# Mutations in a nanobody against cryptochrome DASH

Our target is the photolyase/cryptochrome alpha/beta domain of cryptochrome DASH from Natronomonas pharaonis.

Target sequence: DTAVVWFRDDLRVTDNPTLADAVAAAETVIPVYTFDPDRYTESEYGPPKTGGHRAVFRRQAVADLRASLRDRGGDLLVRSGRPATVVPELAQRAGADAVYAQTKPATEERRRAADVASALDDAGIALRQRWTHTL

Starting nanobody and first reference, numbered sequentially: QVQLVESGGALVQPGGSLRLSCAASGFTGSSLASRWYRQAPGKEREWVATIVTLNGLTAYEDSVKGRFTISRDDARNTVYLQMNSLKPEDTAVYYCAKNHWDKERRRLTLSWGQGTQVTVSS

Modelled complex:
């Protein structure tokens, strides 16, 4: 079995039920993060549309996640593009059985997940989501 | 290069116990999960047990549940399979496997050990 782990805001290895579920369920795992360009042009994340400080923090968090995965003998695929394009395309090329991702309650994030789920469903691939308790 | 070496396989009577060990070298840190598989003569390799390093979750194939226990010792980079109440149908070569990053395929896949023979016979 092959699973894709689509990292969203759960940019950590420890205390990550999404990652743990994927590793438990599949022998082959493909961790991926994609920088969504729409997040920086139509985002509600703050003024200006994409502040330099927020972009720097996001890039650092992704780099820290990659380092954490490498410390455990893994790695992280980093892409740029809309999740509804990047994630299903990766999952199809890899022959994945499922995509694992964090559930996020915000309207825009639910829309992104729904778009990903729709594209995955068209390809017969399940999207499995978990709530991640934050501090 | 990554290497996994199983040991502890032996001939044992039905009802007996064995503890298998899997020593890992060449891996960067702890793997995300460690697993045991087995292959009986003329059969396909089958999954036995998994331990997820991230949260300590364990899972077992139904026929071994309650009799086998997977565990790990990170300081020694070793994974164990404690096998109790052994039955003749447990006879197989037992393999340890760990997830490791395959740079060419850009995914975490399994690396395998050479196997250790377990024989349960009167």
């Amino acid at each position: 079995d092959t699973a894709v782990v689509w990292f969203r805001d759960d940019l950590r290895v420890t205390d990550n039920p999404t990652l743990a579920d994927a590793v438990a369920a599949a022998e082959t795992v493909i961790p991926v993060y994609t920088f969504d360009p729409d997040r920086y042009t139509e985002s509600e994340y703050g003024p200006p549309k994409t502040g330099g400080h927020r972009a720097v923090f996001r890039r650092q968090a992704v780099a820290d996640l990659r380092a954490s995965l490498r410390d455990r003998g893994g790695d992280l695929l980093v892409r740029s593009g809309r999740p509804a394009t990047v994630v299903p395309e990766l999952a199809q090329r890899a022959g994945a059985d499922a995509v694992y991702a964090q559930t996020k309650p915000a309207t825009e994030e639910r829309r992104r997940a729904a778009d990903v789920a729709s594209a995955l469903d068209d390809a017969g691939i399940a999207l499995r989501q978990r709530w991640t308790h934050t501090l | 290069q990554v290497q996994l070496v199983e040991s502890g396989g032996a001939l044992v009577q039905p009802g007996g116990s064995l503890r298998l060990s899997c020593a890992a070298s060449g891996f960067t840190g702890s793997s995300l999960a460690s697993r045991w598989y087995r292959q009986a003569p003329g059969k396909e390799r089958e999954w036995v047990a998994t331990i997820v390093t991230l949260n300590g979750l364990t899972a077992y194939e139904d026929s071994v549940k309650g009799r086998f226990t997977i565990s790990r010792d990170d300081a020694r980079n070793t994974v164990y399979l404690q096998m109790n109440s052994l039955k003749p149908e447990d006879t197989a070569v037992y393999y340890c496997a760990k997830n490791h990053w395959d740079k060419e395929r850009r995914r975490l896949t399994l690396s395998w050990g050479q196997g250790t023979q377990v024989t349960v016979s009167s």

The structures and outcomes we discuss are a model's predictions, plausible but untested by experiment.

Design 1. We begin with G29S, S30N, A33N and T109K, a set predicted to be severely damaging. In the reference, binder Gly29, Ser30 and Ala33, all in CDR1, only graze the target, around Asp71 to Gly73 and at Val23. Thr109 in CDR3 brushes target Glu27 and Thr28. The mutant cannot be placed reliably. Larger side chains may crowd these spots, but we cannot single one out.

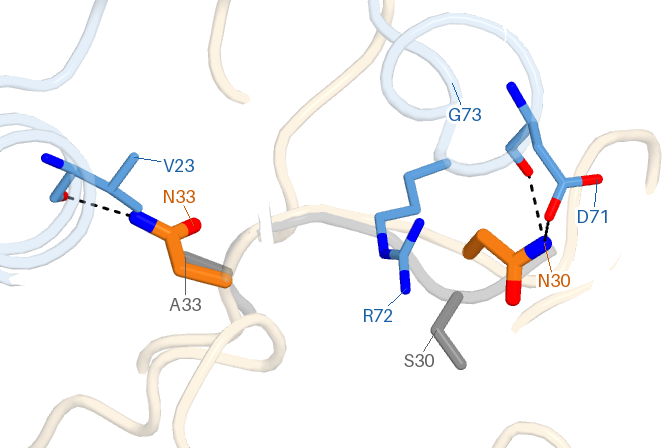
S30N and A33N with target Val23, Asp71, Arg72 and Gly73, showing old side chains in gray, new ones in orange and target residues in blue. Only one of the repeated predictions is pictured each time, with dashes for its possible hydrogen bonds; the text follows the consensus of the predictions, so the two can differ.

Design 2. With G29H, A33W, W101H and R107L, the nanobody is predicted to bind much more weakly. Its His29 now lies against target Asp71 to Gly73, its Trp33 reaches target Val23 and Val29, and its Leu107 keeps the arginine's packing partners. But in CDR3, His101 loses the tryptophan's contact with target Leu77. Hydrogen bonds also vanish between binder Thr28 and target Gly73, and between framework Tyr37 and target Glu27. The added bulk may disturb more than it contributes.

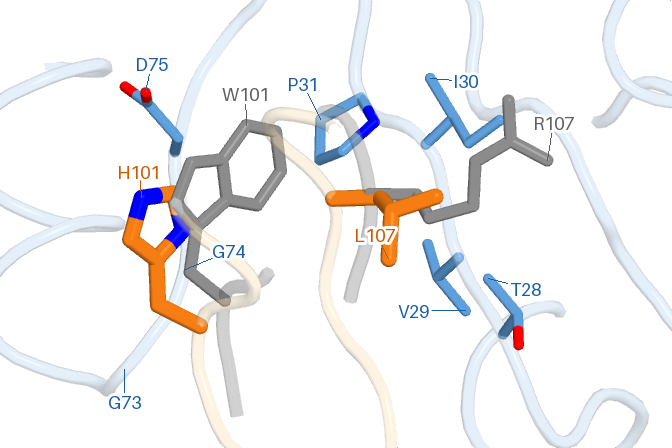
W101H and R107L with target Thr28 to Pro31 and Gly73 to Asp75.

Design 3. Next come N99D and W101Y in CDR3, together computed to be highly unfavorable. In the reference, binder Asn99 hydrogen-bonds to the backbone of target Glu27, while binder Trp101 covers target Gly74, Asp75 and Leu77. The new complex is too uncertain to read. Aspartate lacks asparagine's hydrogen-bond donor and would bring a negative charge near that glutamate, a plausible source of trouble.

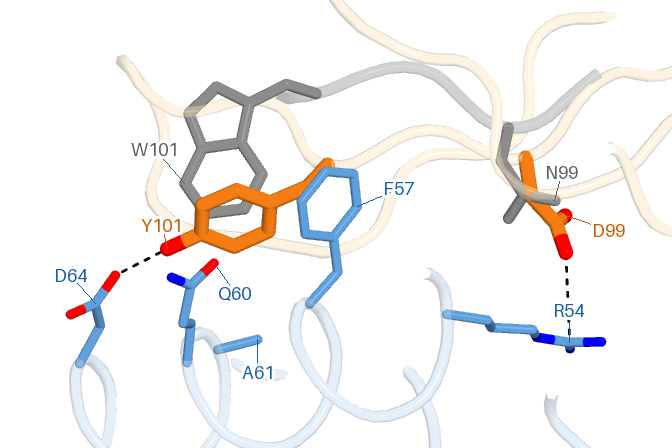
W101Y and N99D, with the old binder overlaid on the new pose beside target Arg54, Phe57, Gln60, Ala61 and Asp64.

Design 4. Combining V52T, N99T, W101Y and T109P is predicted to be very damaging. The model settles on no dependable arrangement. Val52 in CDR2 normally rests on target Ala20 and Ala24, a nonpolar helix face that may suit threonine poorly. Proline could also distort CDR3 beside binder Leu108, whose backbone pairs with target Val29.

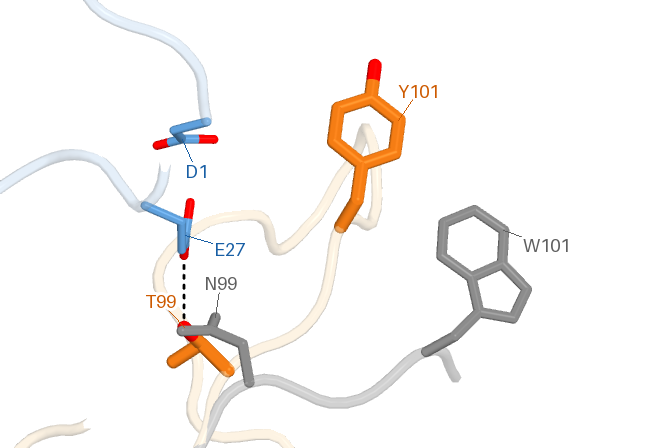
W101Y and N99T, with the old binder superposed on the new pose near target Asp1 and Glu27.

Design 5. Now take L54D and R106W, which give far weaker predicted binding. Leu54 in CDR2 ordinarily sits against target Leu19 and Arg72, and Arg106 in CDR3 against target Leu77. We have no trustworthy structure for the mutant. You might expect aspartate to welcome the target's arginine, but putting a charge against Leu19 may cost more. The tryptophan's share is unknown.

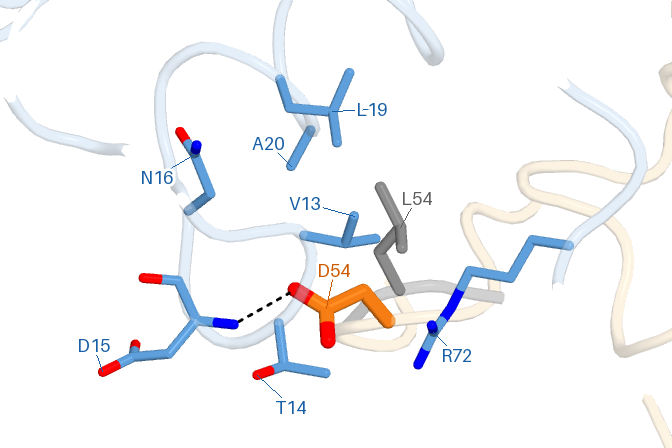
L54D with target Val13 to Asn16, Leu19, Ala20 and Arg72.

Design 6. The mutations T28P, V52I, N99Y and W101Y are predicted to be tolerated, leaving things about level, so the reference stays. Binder Tyr99 spreads over target Val23, Glu27 and Val29 and hydrogen-bonds to the target backbone. Binder Ile52 trades target Ala24 for Val23. Meanwhile, binder Pro28 loses the backbone bond to target Gly73, and binder Tyr101 falls short of target Leu77. Gains and losses may simply cancel.

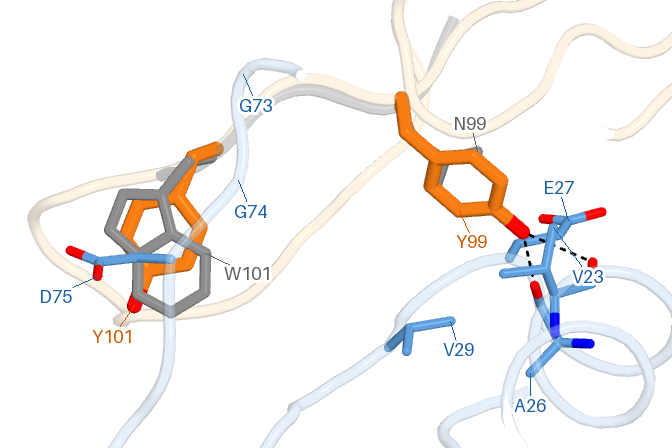
W101Y and N99Y with target Val23, Ala26, Glu27, Val29 and Gly73 to Asp75.

Design 7. Pairing L54I with W101Y is computed to be strongly unfavorable. Binder Ile54 keeps target Leu19 but leaves Arg72 for Val13 and Ala20, and binder Tyr101 again misses target Leu77. Since design 6 carries the same tyrosine, we might suspect isoleucine's different branching. However, the other mutations there could be masking a cost of losing tryptophan.

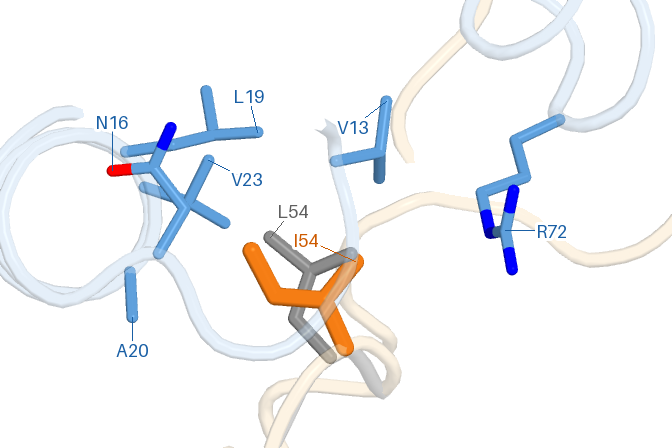
L54I with target Val13, Asn16, Leu19, Ala20, Val23 and Arg72.

Design 8. Here we make T28P and R107V, and the nanobody is predicted to bind more weakly. Its Val107 touches target Thr28 and Ile30, as the arginine does. Its Pro28 lies along target Asp71 to Gly73 but again lacks the backbone bond, consistent with proline having no amide hydrogen. That loss may matter more without the extra packing seen in design 6.

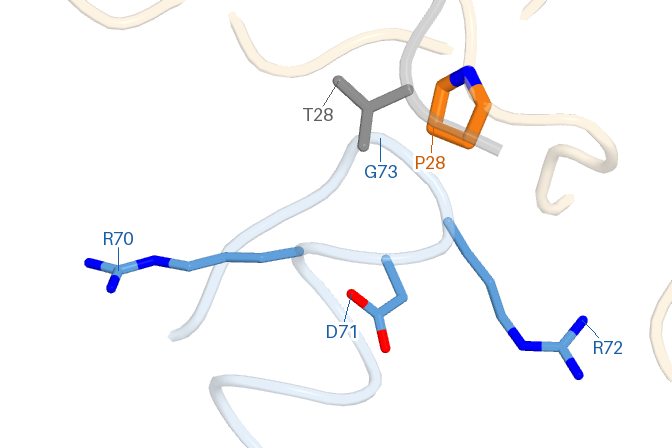
T28P with target Arg70, Asp71, Arg72 and Gly73.

Design 9. H100R and R106E, both in CDR3, are together predicted to be advantageous, and this becomes our reference. Look at the charges. Binder Arg106 sits close to target Arg79, positive beside positive. Glutamate replaces that repulsion with a salt bridge while still leaning on target Leu77. Binder residue 100 only skims target Gly73 before and after, so the charge reversal is the likelier explanation, although it is not tested alone.

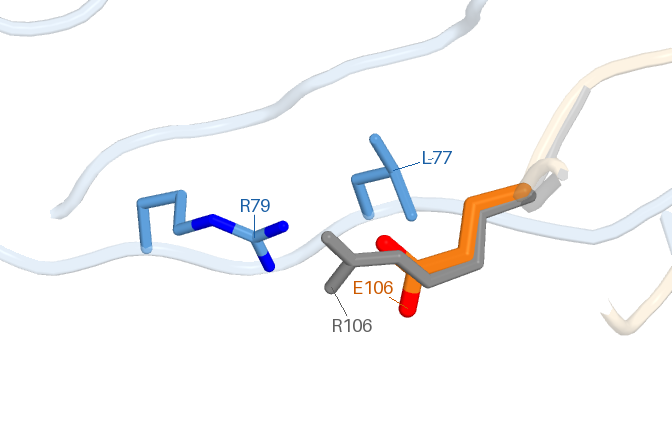
R106E with target Leu77 and Arg79.

Design 10. Adding S31G and A33S in CDR1 is computed to be slightly favorable, and we carry both forward. These positions still make only glancing contact with target Arg72 and Val23, respectively. The differences lie nearby: binder Arg35 gains a hydrogen bond to the backbone of target Ala24 and packing against target Glu27, while binder Asn99 loses its hydrogen bond. A small settling of the loop could be responsible.

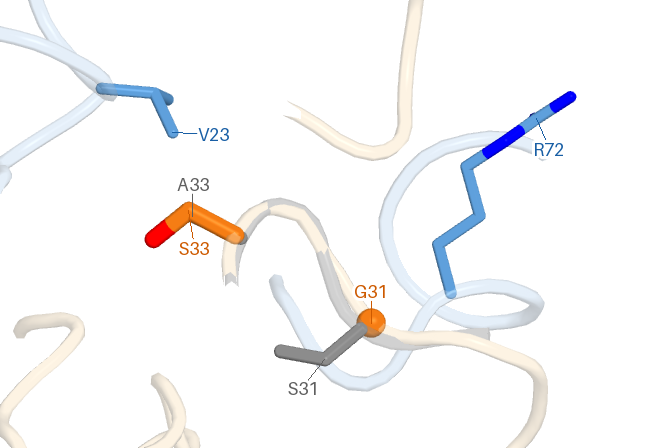
S31G and A33S with target Val23 and Arg72.

Design 11. For L32Q, N55L, E106Q and T109S, the prediction is much weaker binding. No convincing complex emerges, so we reason from the reference. There, binder Leu32 nestles against target Val23 and Arg72, where a polar glutamine may fit poorly. Neutralizing binder Glu106 would also remove its salt bridge. Binder positions 55 and 109 have little contact to lose.

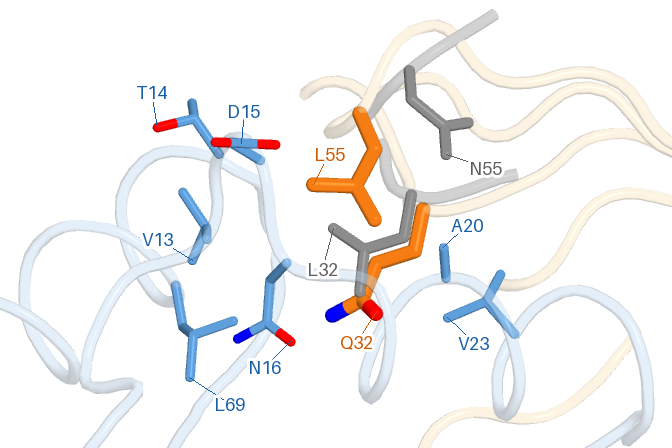
N55L and L32Q with target Val13 to Asn16, Ala20, Val23 and Leu69.

Design 12. We turn to T28N, R35D, E106Y and L110H, predicted to be heavily damaging. The mutant's placement is uncertain. In the reference, binder Arg35 hydrogen-bonds to the target backbone at Val23, Ala24 and Ala26, around the end of a helix. Aspartate cannot donate such bonds and would face target Glu27, against which binder Leu110 also rests. Giving up the salt bridge probably adds to the cost.

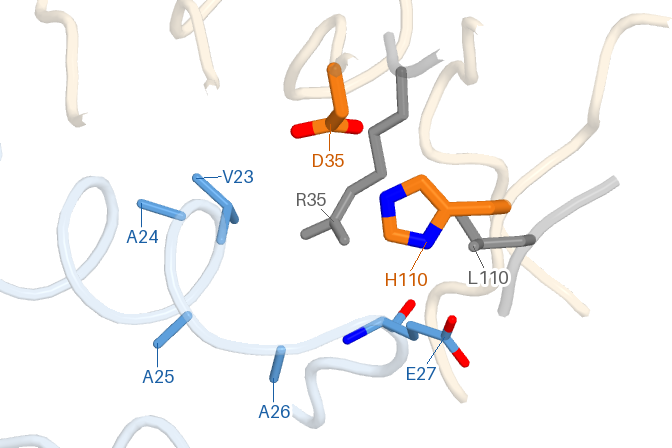
R35D and L110H with target Val23 through Glu27.

Design 13. The combination L32W, S33M, R35F and R107M is computed to be very unfavorable. Again we lack a reliable view of the new contacts. Phenylalanine cannot supply the hydrogen bonds of binder Arg35, and tryptophan and methionine side by side may overfill the space around target Val23.

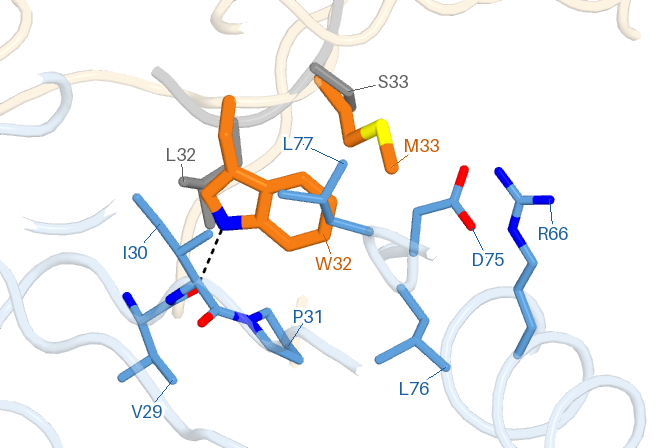
L32W and S33M, with the old binder overlaid on the new pose beside target Val29 to Pro31, Arg66 and Asp75 to Leu77.

Design 14. With S30D, L32F, N99F and T109V, the nanobody is predicted to bind more tightly and becomes the reference. Binder Phe32 keeps the leucine's partners, target Val23 and Arg72, and extends to Leu69 and Gly74. Binder Phe99 replaces a loosely engaged asparagine and covers target Val23, Glu27 and Val29, echoing the tyrosine in design 6. Binder Gly31 and Ser33 gain hydrogen bonds, while its Asp30 and Val109 stay peripheral. Fuller nonpolar packing by the rings is a reasonable inference, though no mutation is isolated.

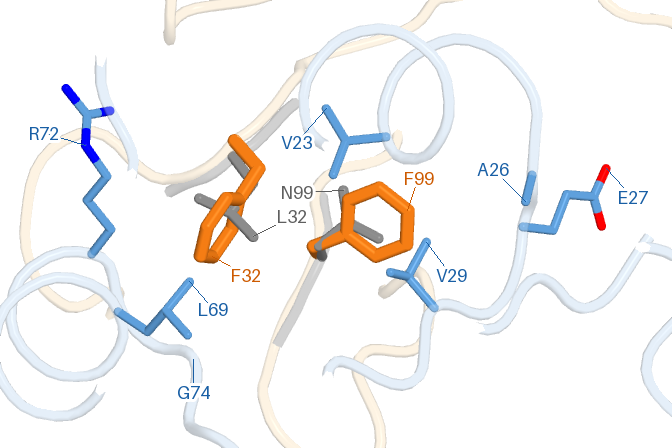
L32F and N99F with target Val23, Ala26, Glu27, Val29, Leu69, Arg72 and Gly74.

Design 14 is the best overall and is predicted to bind much more tightly than the starting nanobody. It carries S30D, S31G, L32F, A33S, N99F, H100R, R106E and T109V.

Final sequence: QVQLVESGGALVQPGGSLRLSCAASGFTGDGFSSRWYRQAPGKEREWVATIVTLNGLTAYEDSVKGRFTISRDDARNTVYLQMNSLKPEDTAVYYCAKFRWDKERERLVLSWGQGTQVTVSS

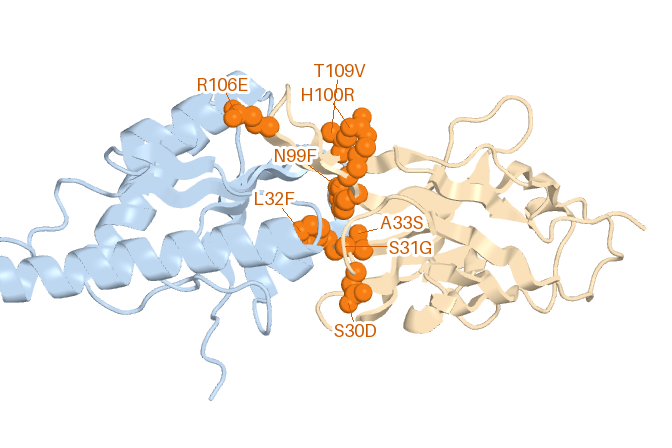
The final complex, with the target pale blue, the binder pale orange and side chains that differ from the start as orange spheres.

So what does this target want? Remembering that every mutation comes in company, the predictions favor nonpolar coverage around target Val23, with phenylalanines at binder positions 32 and 99, valine at 52 and leucine at 54. They favor tryptophan at binder position 101, large enough to reach target Leu77, and glutamate at 106, opposite target Arg79. They also favor keeping the hydrogen bonds: binder Arg35 to the target's helix end, binder Tyr37 to target Glu27, and the backbone pairings of binder residues 101, 108 and 110 with target Gly73, Val29 and Glu27.

On the binder, they argue against aspartate at 35, 54 or 99, polar replacements at 32 or 52, and a positive charge at 106. They also suggest caution with bulk at 33, proline at 28, isoleucine at 54 and smaller rings at 101.